Biochemist: The target is an IPT/TIG domain-containing protein from Nocardia, possibly just one domain of it. Its sequence is: MESAGPQSESGHLPVQRKNLHRTRRHRPTITSISPTSGPTTGGNSVTISGAGFTGPLTVRFGSTATTFTIDSATQITAVAPGGSGAMQVTVTGSGGTSNGLTYTYV

The binder is a nanobody, numbered sequentially rather than by an antibody scheme. It starts as: QVQLQESGGGLVQAGGSLRLSCAGSGRTSSISLMAWFRQAPGKEREFVSSINFRDGSTVYRDSVKGRFTIARDNAANAVYLQMNSLKPEDTAVYYCAALDRVTKELYWGQGTQVTVSS

Modelled complex:
Amino acid sequence: MESAGPQSESGHLPVQRKNLHRTRRHRPTITSISPTSGPTTGGNSVTISGAGFTGPLTVRFGSTATTFTIDSATQITAVAPGGSGAMQVTVTGSGGTSNGLTYTYV
Amino acid sequence: QVQLQESGGGLVQAGGSLRLSCAGSGRTSSISLMAWFRQAPGKEREFVSSINFRDGSTVYRDSVKGRFTIARDNAANAVYLQMNSLKPEDTAVYYCAALDRVTKELYWGQGTQVTVSS
């Protein structure tokens, strides 16, 4: 019975009712994407680095969901969809939606 | 590298069905995912469906859920897309794509036209 990865805990509020066991739901975070730009037609891969990439996820460029693979808890490879302008890339898991990083269509 | 060839497109009346196939050849051992995208005239290419080769999980664009089914031929680097209850808005060129897990490169087929008449 171990949580994956350490989680520093200064304030304590685990799930109260039935658990002994703390399941902690973390919003994913993203720290970088590469590349940060690409064609308006899309169709290129974009590597998303971050944390909390576990469980069911959704990856969006702006409001457009796309397909991806979870390479590890810290890396996703996504396929950029078609689009235009500057769009926020986000990853959404059971703990919520990550911060955004900008992907620019050129 | 990897070459993809789509087949199965054509003209069909609304409410009809088509089955698209995509066969991969070449250095396919590290392909981790195959997917279908489509592009209608004057529109951006959009995701349709994918299947993950590691765990078999599938993803569908909301507008095709319940009508389209993606499946993998386990003996080959091939997928097919069964398209039922077709609507005129499904008219597009359908592209097959494959993602190499190691190099992170995407490979694309040439596309196959699907036309749904009302």

Where does it sit?

Structural biologist: On threonine-rich strands that include the target's Thr67, Thr69, Asp71, Thr77 and Val79, and on nearby loops. All structures and outcomes here are computed predictions, not measurements.

Biochemist: The first candidate has L33I and L106R. Binder Leu33, in CDR1, rests against target Thr69, and Leu106, in CDR3, against target Gly43 and Val79. True or false: these changes boost affinity.

Structural biologist: False; predicted affinity goes down, and no reliable pose emerges. Arginine may be too long and charged for that small nonpolar patch, though isoleucine could share the blame. The starting design remains the parent.

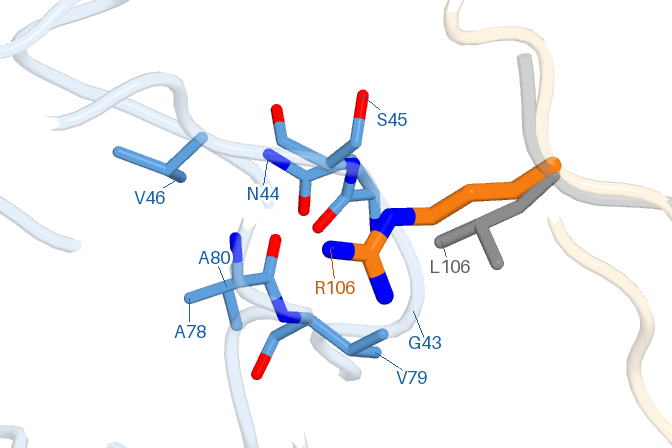
L106R overlaid on the parent's pose near target Gly43 and Val79, with the old side chain gray, the new one orange and target residues blue. The close-ups each come from a single predicted structure, whose polar contacts are dashed; a bond that most other predictions lack is treated as absent in the text.

Biochemist: L33A and L99R replace two binder leucines touching target Thr69; Leu99, in CDR3, also meets target Thr77. Does this variant show enhanced affinity over the parent?

Structural biologist: No, predicted affinity is diminished, and its placement is uncertain. Shortening one leucine and charging the other probably removes nonpolar cover from the threonines' methyl groups.

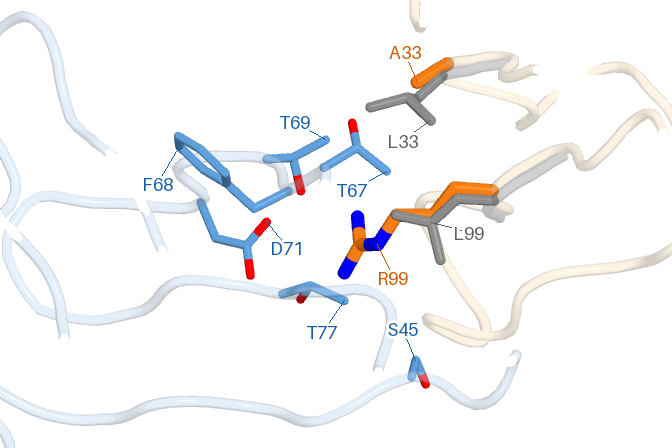
L99R and L33A on the parent's pose, near target Thr69 and Thr77.

Biochemist: Binder Ala35, in CDR1, contacts target Thr67, while Leu106 covers target Gly43 and Val79. Before I order A35L with L106F, do they hurt binding?

Structural biologist: Yes, modelled binding suffers. There is no dependable pose to inspect, but both side chains grow, so crowding is plausible.

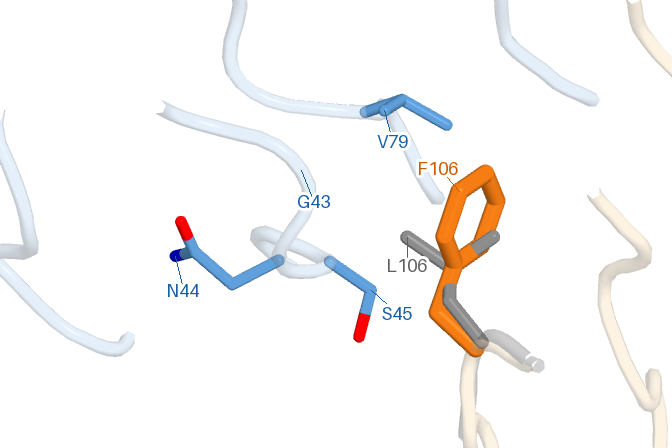
L106F on the parent's pose, near target Gly43, Ser45 and Val79.

Biochemist: L33R replaces the leucine on target Thr69, and R54T a CDR2 arginine that grazes target Ile70. Is this a worse binder than the parent?

Structural biologist: Yes, it is predicted to bind worse, with no clear placement. Binder Arg54 makes little contact, so I suspect the loss of leucine packing matters more.

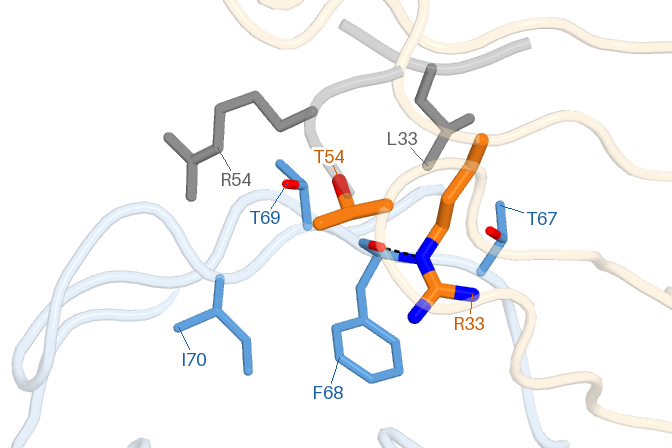
L33R and R54T with target Thr67, Phe68, Thr69 and Ile70.

Biochemist: Binder Ser32, in CDR1, only brushes target Thr69. Is binding lower or higher after S32A?

Structural biologist: Higher, in the prediction. Alanine brushes Thr69 just as lightly, while binder Ser50 gains packing against target Thr67. Dropping the hydroxyl may let the loop settle differently, but the local contacts don't explain the gain. S32A is carried forward.

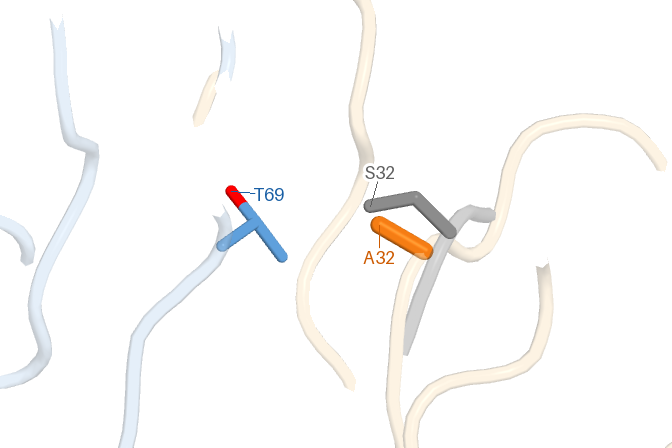
S32A beside target Thr69.

Biochemist: Next come L33F, S50D and L106K. Binder Leu33 now touches target Phe68 and Thr69, Ser50 in CDR2 hydrogen-bonds and packs with target Thr67, and Leu106 meets target Gly43 and Val79. How would you characterise the impact on the bound state?

Structural biologist: It is predicted to be greatly destabilised, leaving no trustworthy pose. Two new charges and a bulky ring may be too much for this largely neutral surface, but their effects can't be separated.

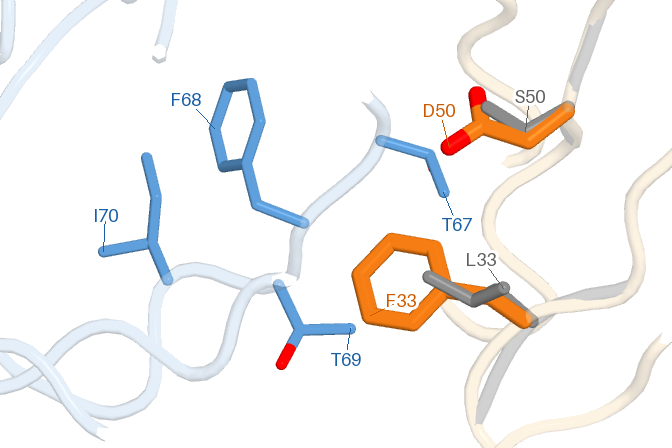
L33F and S50D on the parent's pose, near target Thr67, Phe68 and Thr69.

Biochemist: S50G removes the binder's hydroxyl at target Thr67, and L99R replaces the leucine against target Thr77. True or false: affinity rises.

Structural biologist: False; computed affinity falls, and the pose is unresolved. Glycine cannot make serine's side-chain hydrogen bond, and arginine probably substitutes poorly for compact nonpolar packing. Either could account for it.

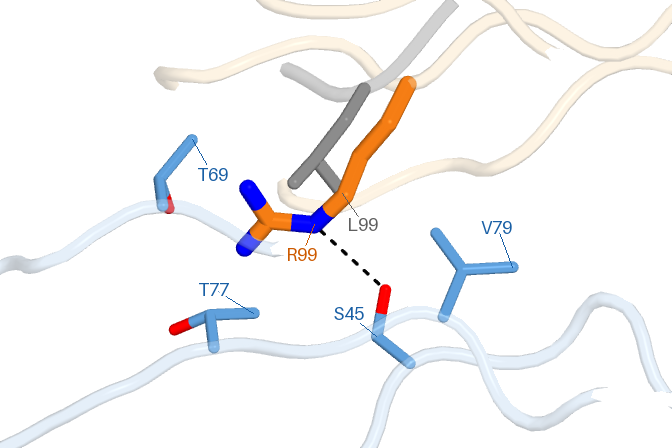
L99R with target Thr69, Thr77 and Val79.

Biochemist: Now S57D, R101N and L106V. Binder Ser57 in CDR2 and Arg101 in CDR3 have no steady partners, while Leu106 lies on target Gly43 and Val79. Is affinity enhanced over the parent?

Structural biologist: Yes, predicted affinity is greatly enhanced. Asn101 hydrogen-bonds to target Thr69, and Val106 fits against target Ser45 and Val79. Asp57 finds no lasting contact, and binder Ser50 loses its packing on target Thr67 but keeps the hydrogen bond. Shorter CDR3 side chains may fit the strands more closely, though no single change can claim the credit. All three enter the parent.

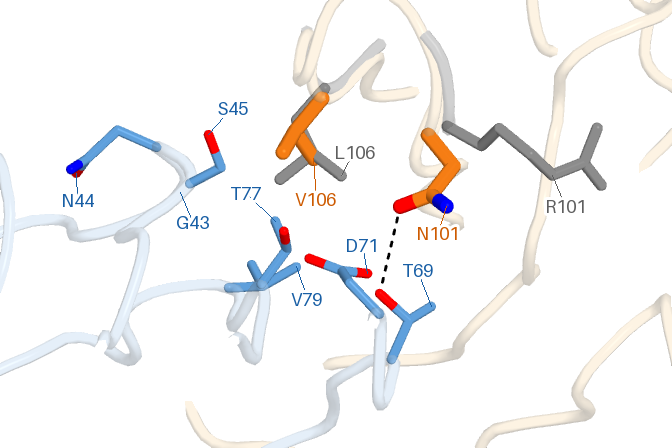
L106V and R101N with target Ser45, Thr69, Asp71 and Val79.

Biochemist: Binder Ser50 bonds to target Thr67, and Val106 touches target Ser45 and Val79. Lys104, in CDR3, has a salt bridge to target Asp71, a hydrogen bond to Thr77 and a backbone hydrogen bond to Ser45. Before I order S50L, K104N and V106N together, do they hurt?

Structural biologist: Yes, predicted binding suffers badly, with no convincing pose. Leucine lacks the hydroxyl, Asn104 lacks the charge, and Asn106 makes a nonpolar contact polar, so several interactions probably fail together.

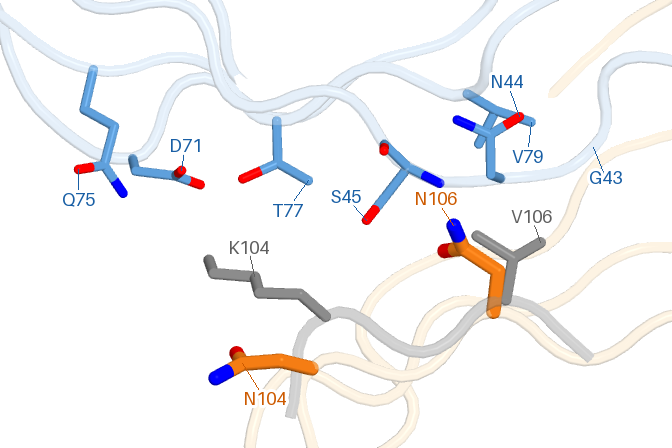
K104N and V106N on the parent's pose, near target Ser45, Asp71, Thr77 and Val79.

Biochemist: Binder Leu33 now spans target Thr67, Phe68 and Thr69, with Val106 still on target Ser45 and Val79. Is the binder worse after L33H and V106D?

Structural biologist: Yes, it is expected to bind far worse, and it can't be placed reliably. Burying aspartate against target Val79 would strip water from a charge without compensation, and histidine may be a poor stand-in for leucine.

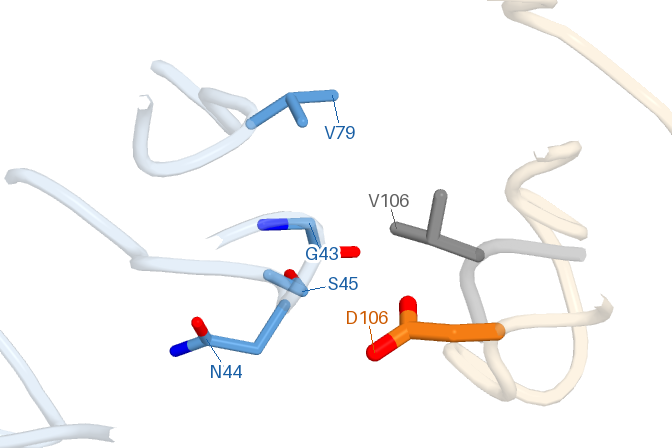
V106D with target Gly43, Asn44, Ser45 and Val79.

Biochemist: Binder Ala35 now only skims target Thr67, and Asn101 hydrogen-bonds to target Thr69. Is binding lower or higher after A35I and N101F?

Structural biologist: Much lower, by prediction. Phe101 holds no steady contact. Ile35 packs against target Thr67, but the binder's framework Phe37 loses its own contact there. The missing hydrogen bond is a likely cost, and isoleucine may simply displace a useful neighbour.

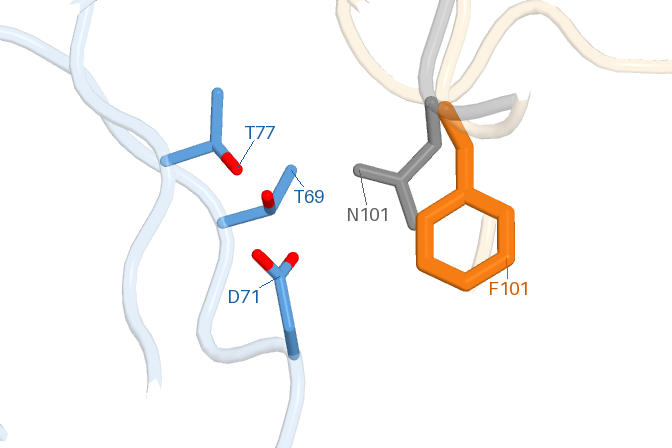
N101F with target Thr69, Asp71 and Thr77.

Biochemist: In the binder's CDR2, Asn52 grazes target Thr69, and Asp55 has no stable partner. What do N52M and D55S do to the bound state?

Structural biologist: The modelled bound state is stabilised. Met52 lightly touches target Met1, Thr67 and Phe68, while Ser55 has no steady contact. A flexible nonpolar side chain may suit this edge, or losing a charge may help, but such faint contacts explain little. Both changes join the parent.

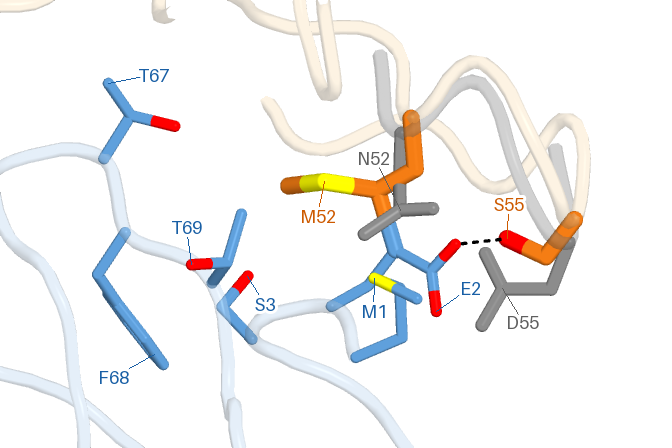
N52M and D55S with target Met1, Thr67, Phe68 and Thr69.

Biochemist: M52K replaces that lightly touching methionine, and K104L the binder lysine that engages target Ser45, Asp71 and Thr77. True or false: the pair boosts affinity.

Structural biologist: False; predicted affinity drops sharply. Lys52 only grazes target Phe68. Leu104 keeps the backbone bond to target Ser45 but loses the Asp71 salt bridge and the Thr77 contacts. That suggests lysine's charged tip matters at binder position 104, although M52K may contribute.

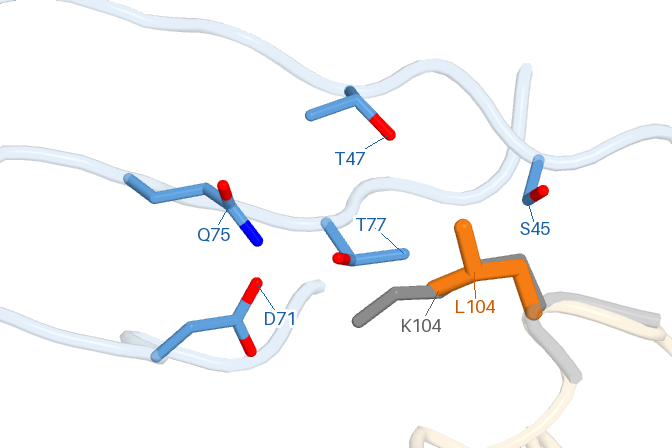
K104L with target Ser45, Asp71 and Thr77.

Biochemist: Binder Leu33 covers target Thr67 through Thr69, Leu99 meets target Thr77, and Val106 now touches target Asn44, Ser45 and Val79. Does a candidate with L33I, L99P and V106S show enhanced affinity?

Structural biologist: No, computed affinity is greatly diminished, and no pose is well supported. Proline may distort CDR3, serine offers less nonpolar surface, and isoleucine branches differently from leucine, so all three packing sites could suffer.

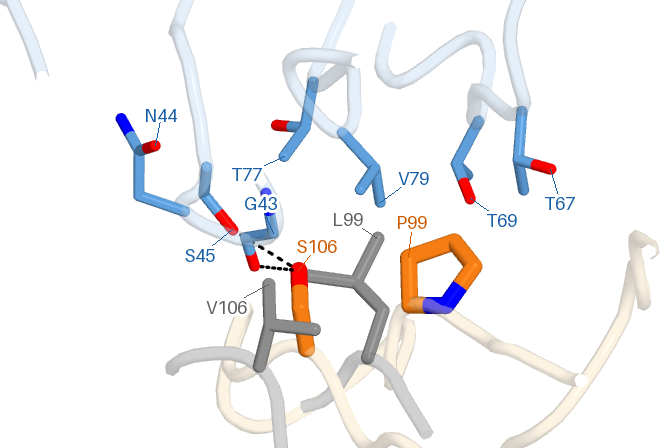
V106S and L99P with target Asn44, Ser45, Thr77 and Val79.

Biochemist: Binder Ser50 hydrogen-bonds to target Thr67, and Arg54 now has no steady contact. Before S50D with R54G goes on the order sheet, does it hurt binding?

Structural biologist: Yes, predicted binding suffers. Yet Asp50 keeps the hydrogen bond and packs against target Thr67, as binder Ala35 now does, while Gly54 has no lasting partner. The contacts don't explain the loss; partly burying a charge or loosening CDR2 with glycine might.

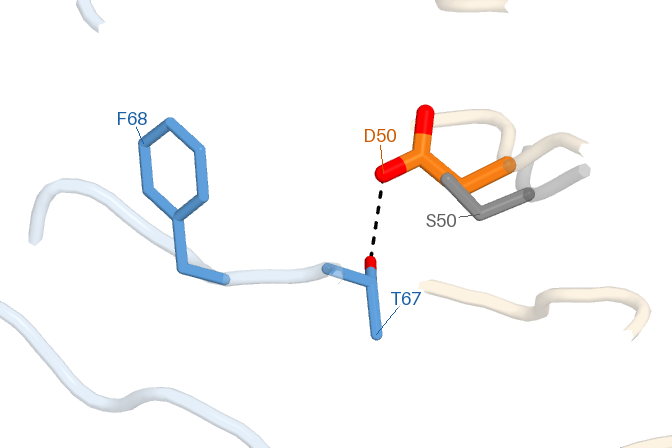
S50D with target Thr67 and Phe68.

Biochemist: L33D replaces the leucine across target Thr67, Phe68 and Thr69, while R54K and G56T alter CDR2 residues without steady contacts. Is this a worse binder than the parent?

Structural biologist: Yes, far worse in the prediction, with its position unsettled. Exchanging nonpolar packing for a short, charged side chain is the likeliest cause, though replacing glycine could also strain the loop.

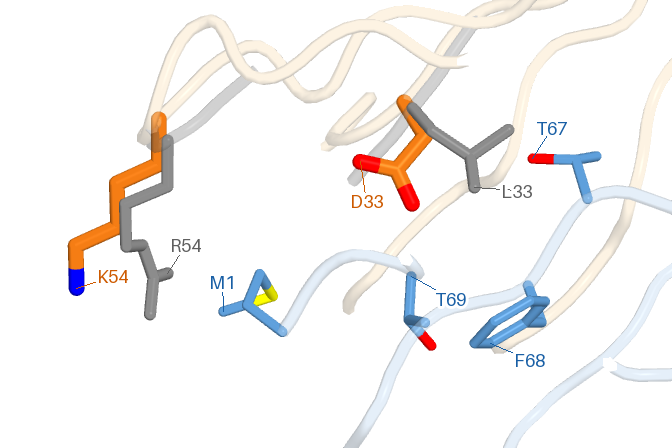
L33D and R54K on the parent's pose, near target Thr67, Phe68 and Thr69.

Biochemist: S50E alone replaces the binder serine bonded to target Thr67. Is binding lower or higher?

Structural biologist: Much lower, as modelled. Glu50 bonds and packs with target Thr67 and adds a hydrogen bond to the Phe68 backbone. Binder Ala35 gains packing on target Thr67, but binder Phe37 loses target Val79. Accommodating a larger, charged group probably costs more than the new contacts repay, which also fits the aspartate result.

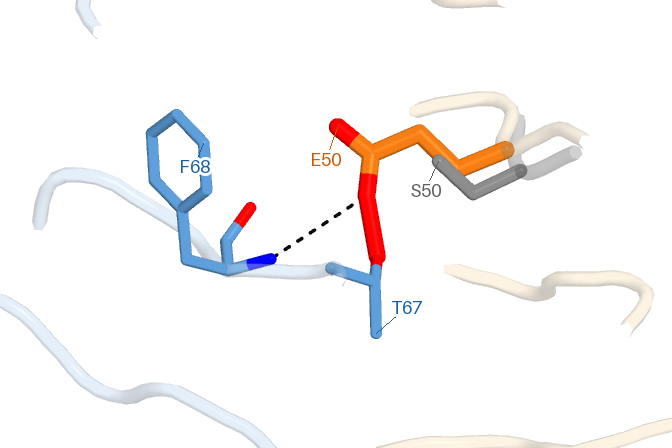
S50E with target Thr67 and Phe68.

Biochemist: Which design comes out best overall?

Structural biologist: The one carrying S32A, N52M, D55S, S57D, R101N and L106V. It is predicted to bind far better than the start, with a confidently modelled interface. Its sequence is: QVQLQESGGGLVQAGGSLRLSCAGSGRTSSIALMAWFRQAPGKEREFVSSIMFRSGDTVYRDSVKGRFTIARDNAANAVYLQMNSLKPEDTAVYYCAALDNVTKEVYWGQGTQVTVSS

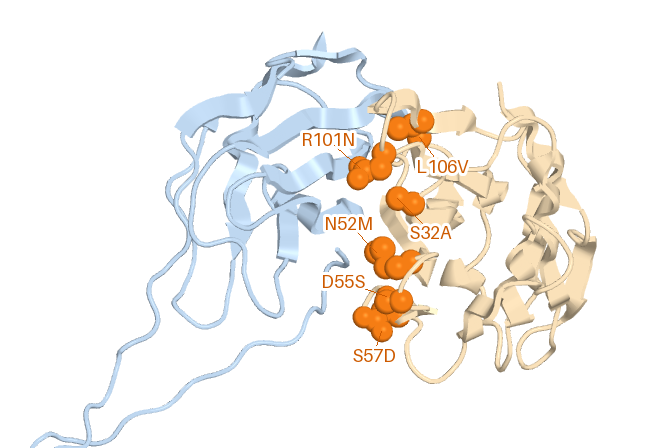
The whole final complex, with the target pale blue, the binder pale orange and side chains that differ from the start as orange spheres.

Biochemist: So what does this target want from a binder?

Structural biologist: The predictions favor moderately sized nonpolar side chains against its strands: binder Leu33 across target Thr67 through Thr69, Leu99 on target Thr77, and Val106 on target Asn44, Ser45 and Val79. Around them, they favor well-matched polar groups: a small, neutral Ser50 for target Thr67, Asn101 bonding to target Thr69 and Asp71, and a positive Lys104 for target Asp71 and Thr77.

The binder's framework also takes part, although no candidate varies it. Phe37 and Phe47 cover target Thr67, Glu44 and Arg45 meet the target loop at Gly82, and Trp108 holds target Gly43.

The predictions disfavor charges at binder positions 33, 50, 99 and 106, extra bulk at 35, 50 and 101, and losing Lys104. Most of that is inferred from combined changes; the clearest single warning is glutamate at 50, where added contacts accompany much weaker predicted binding.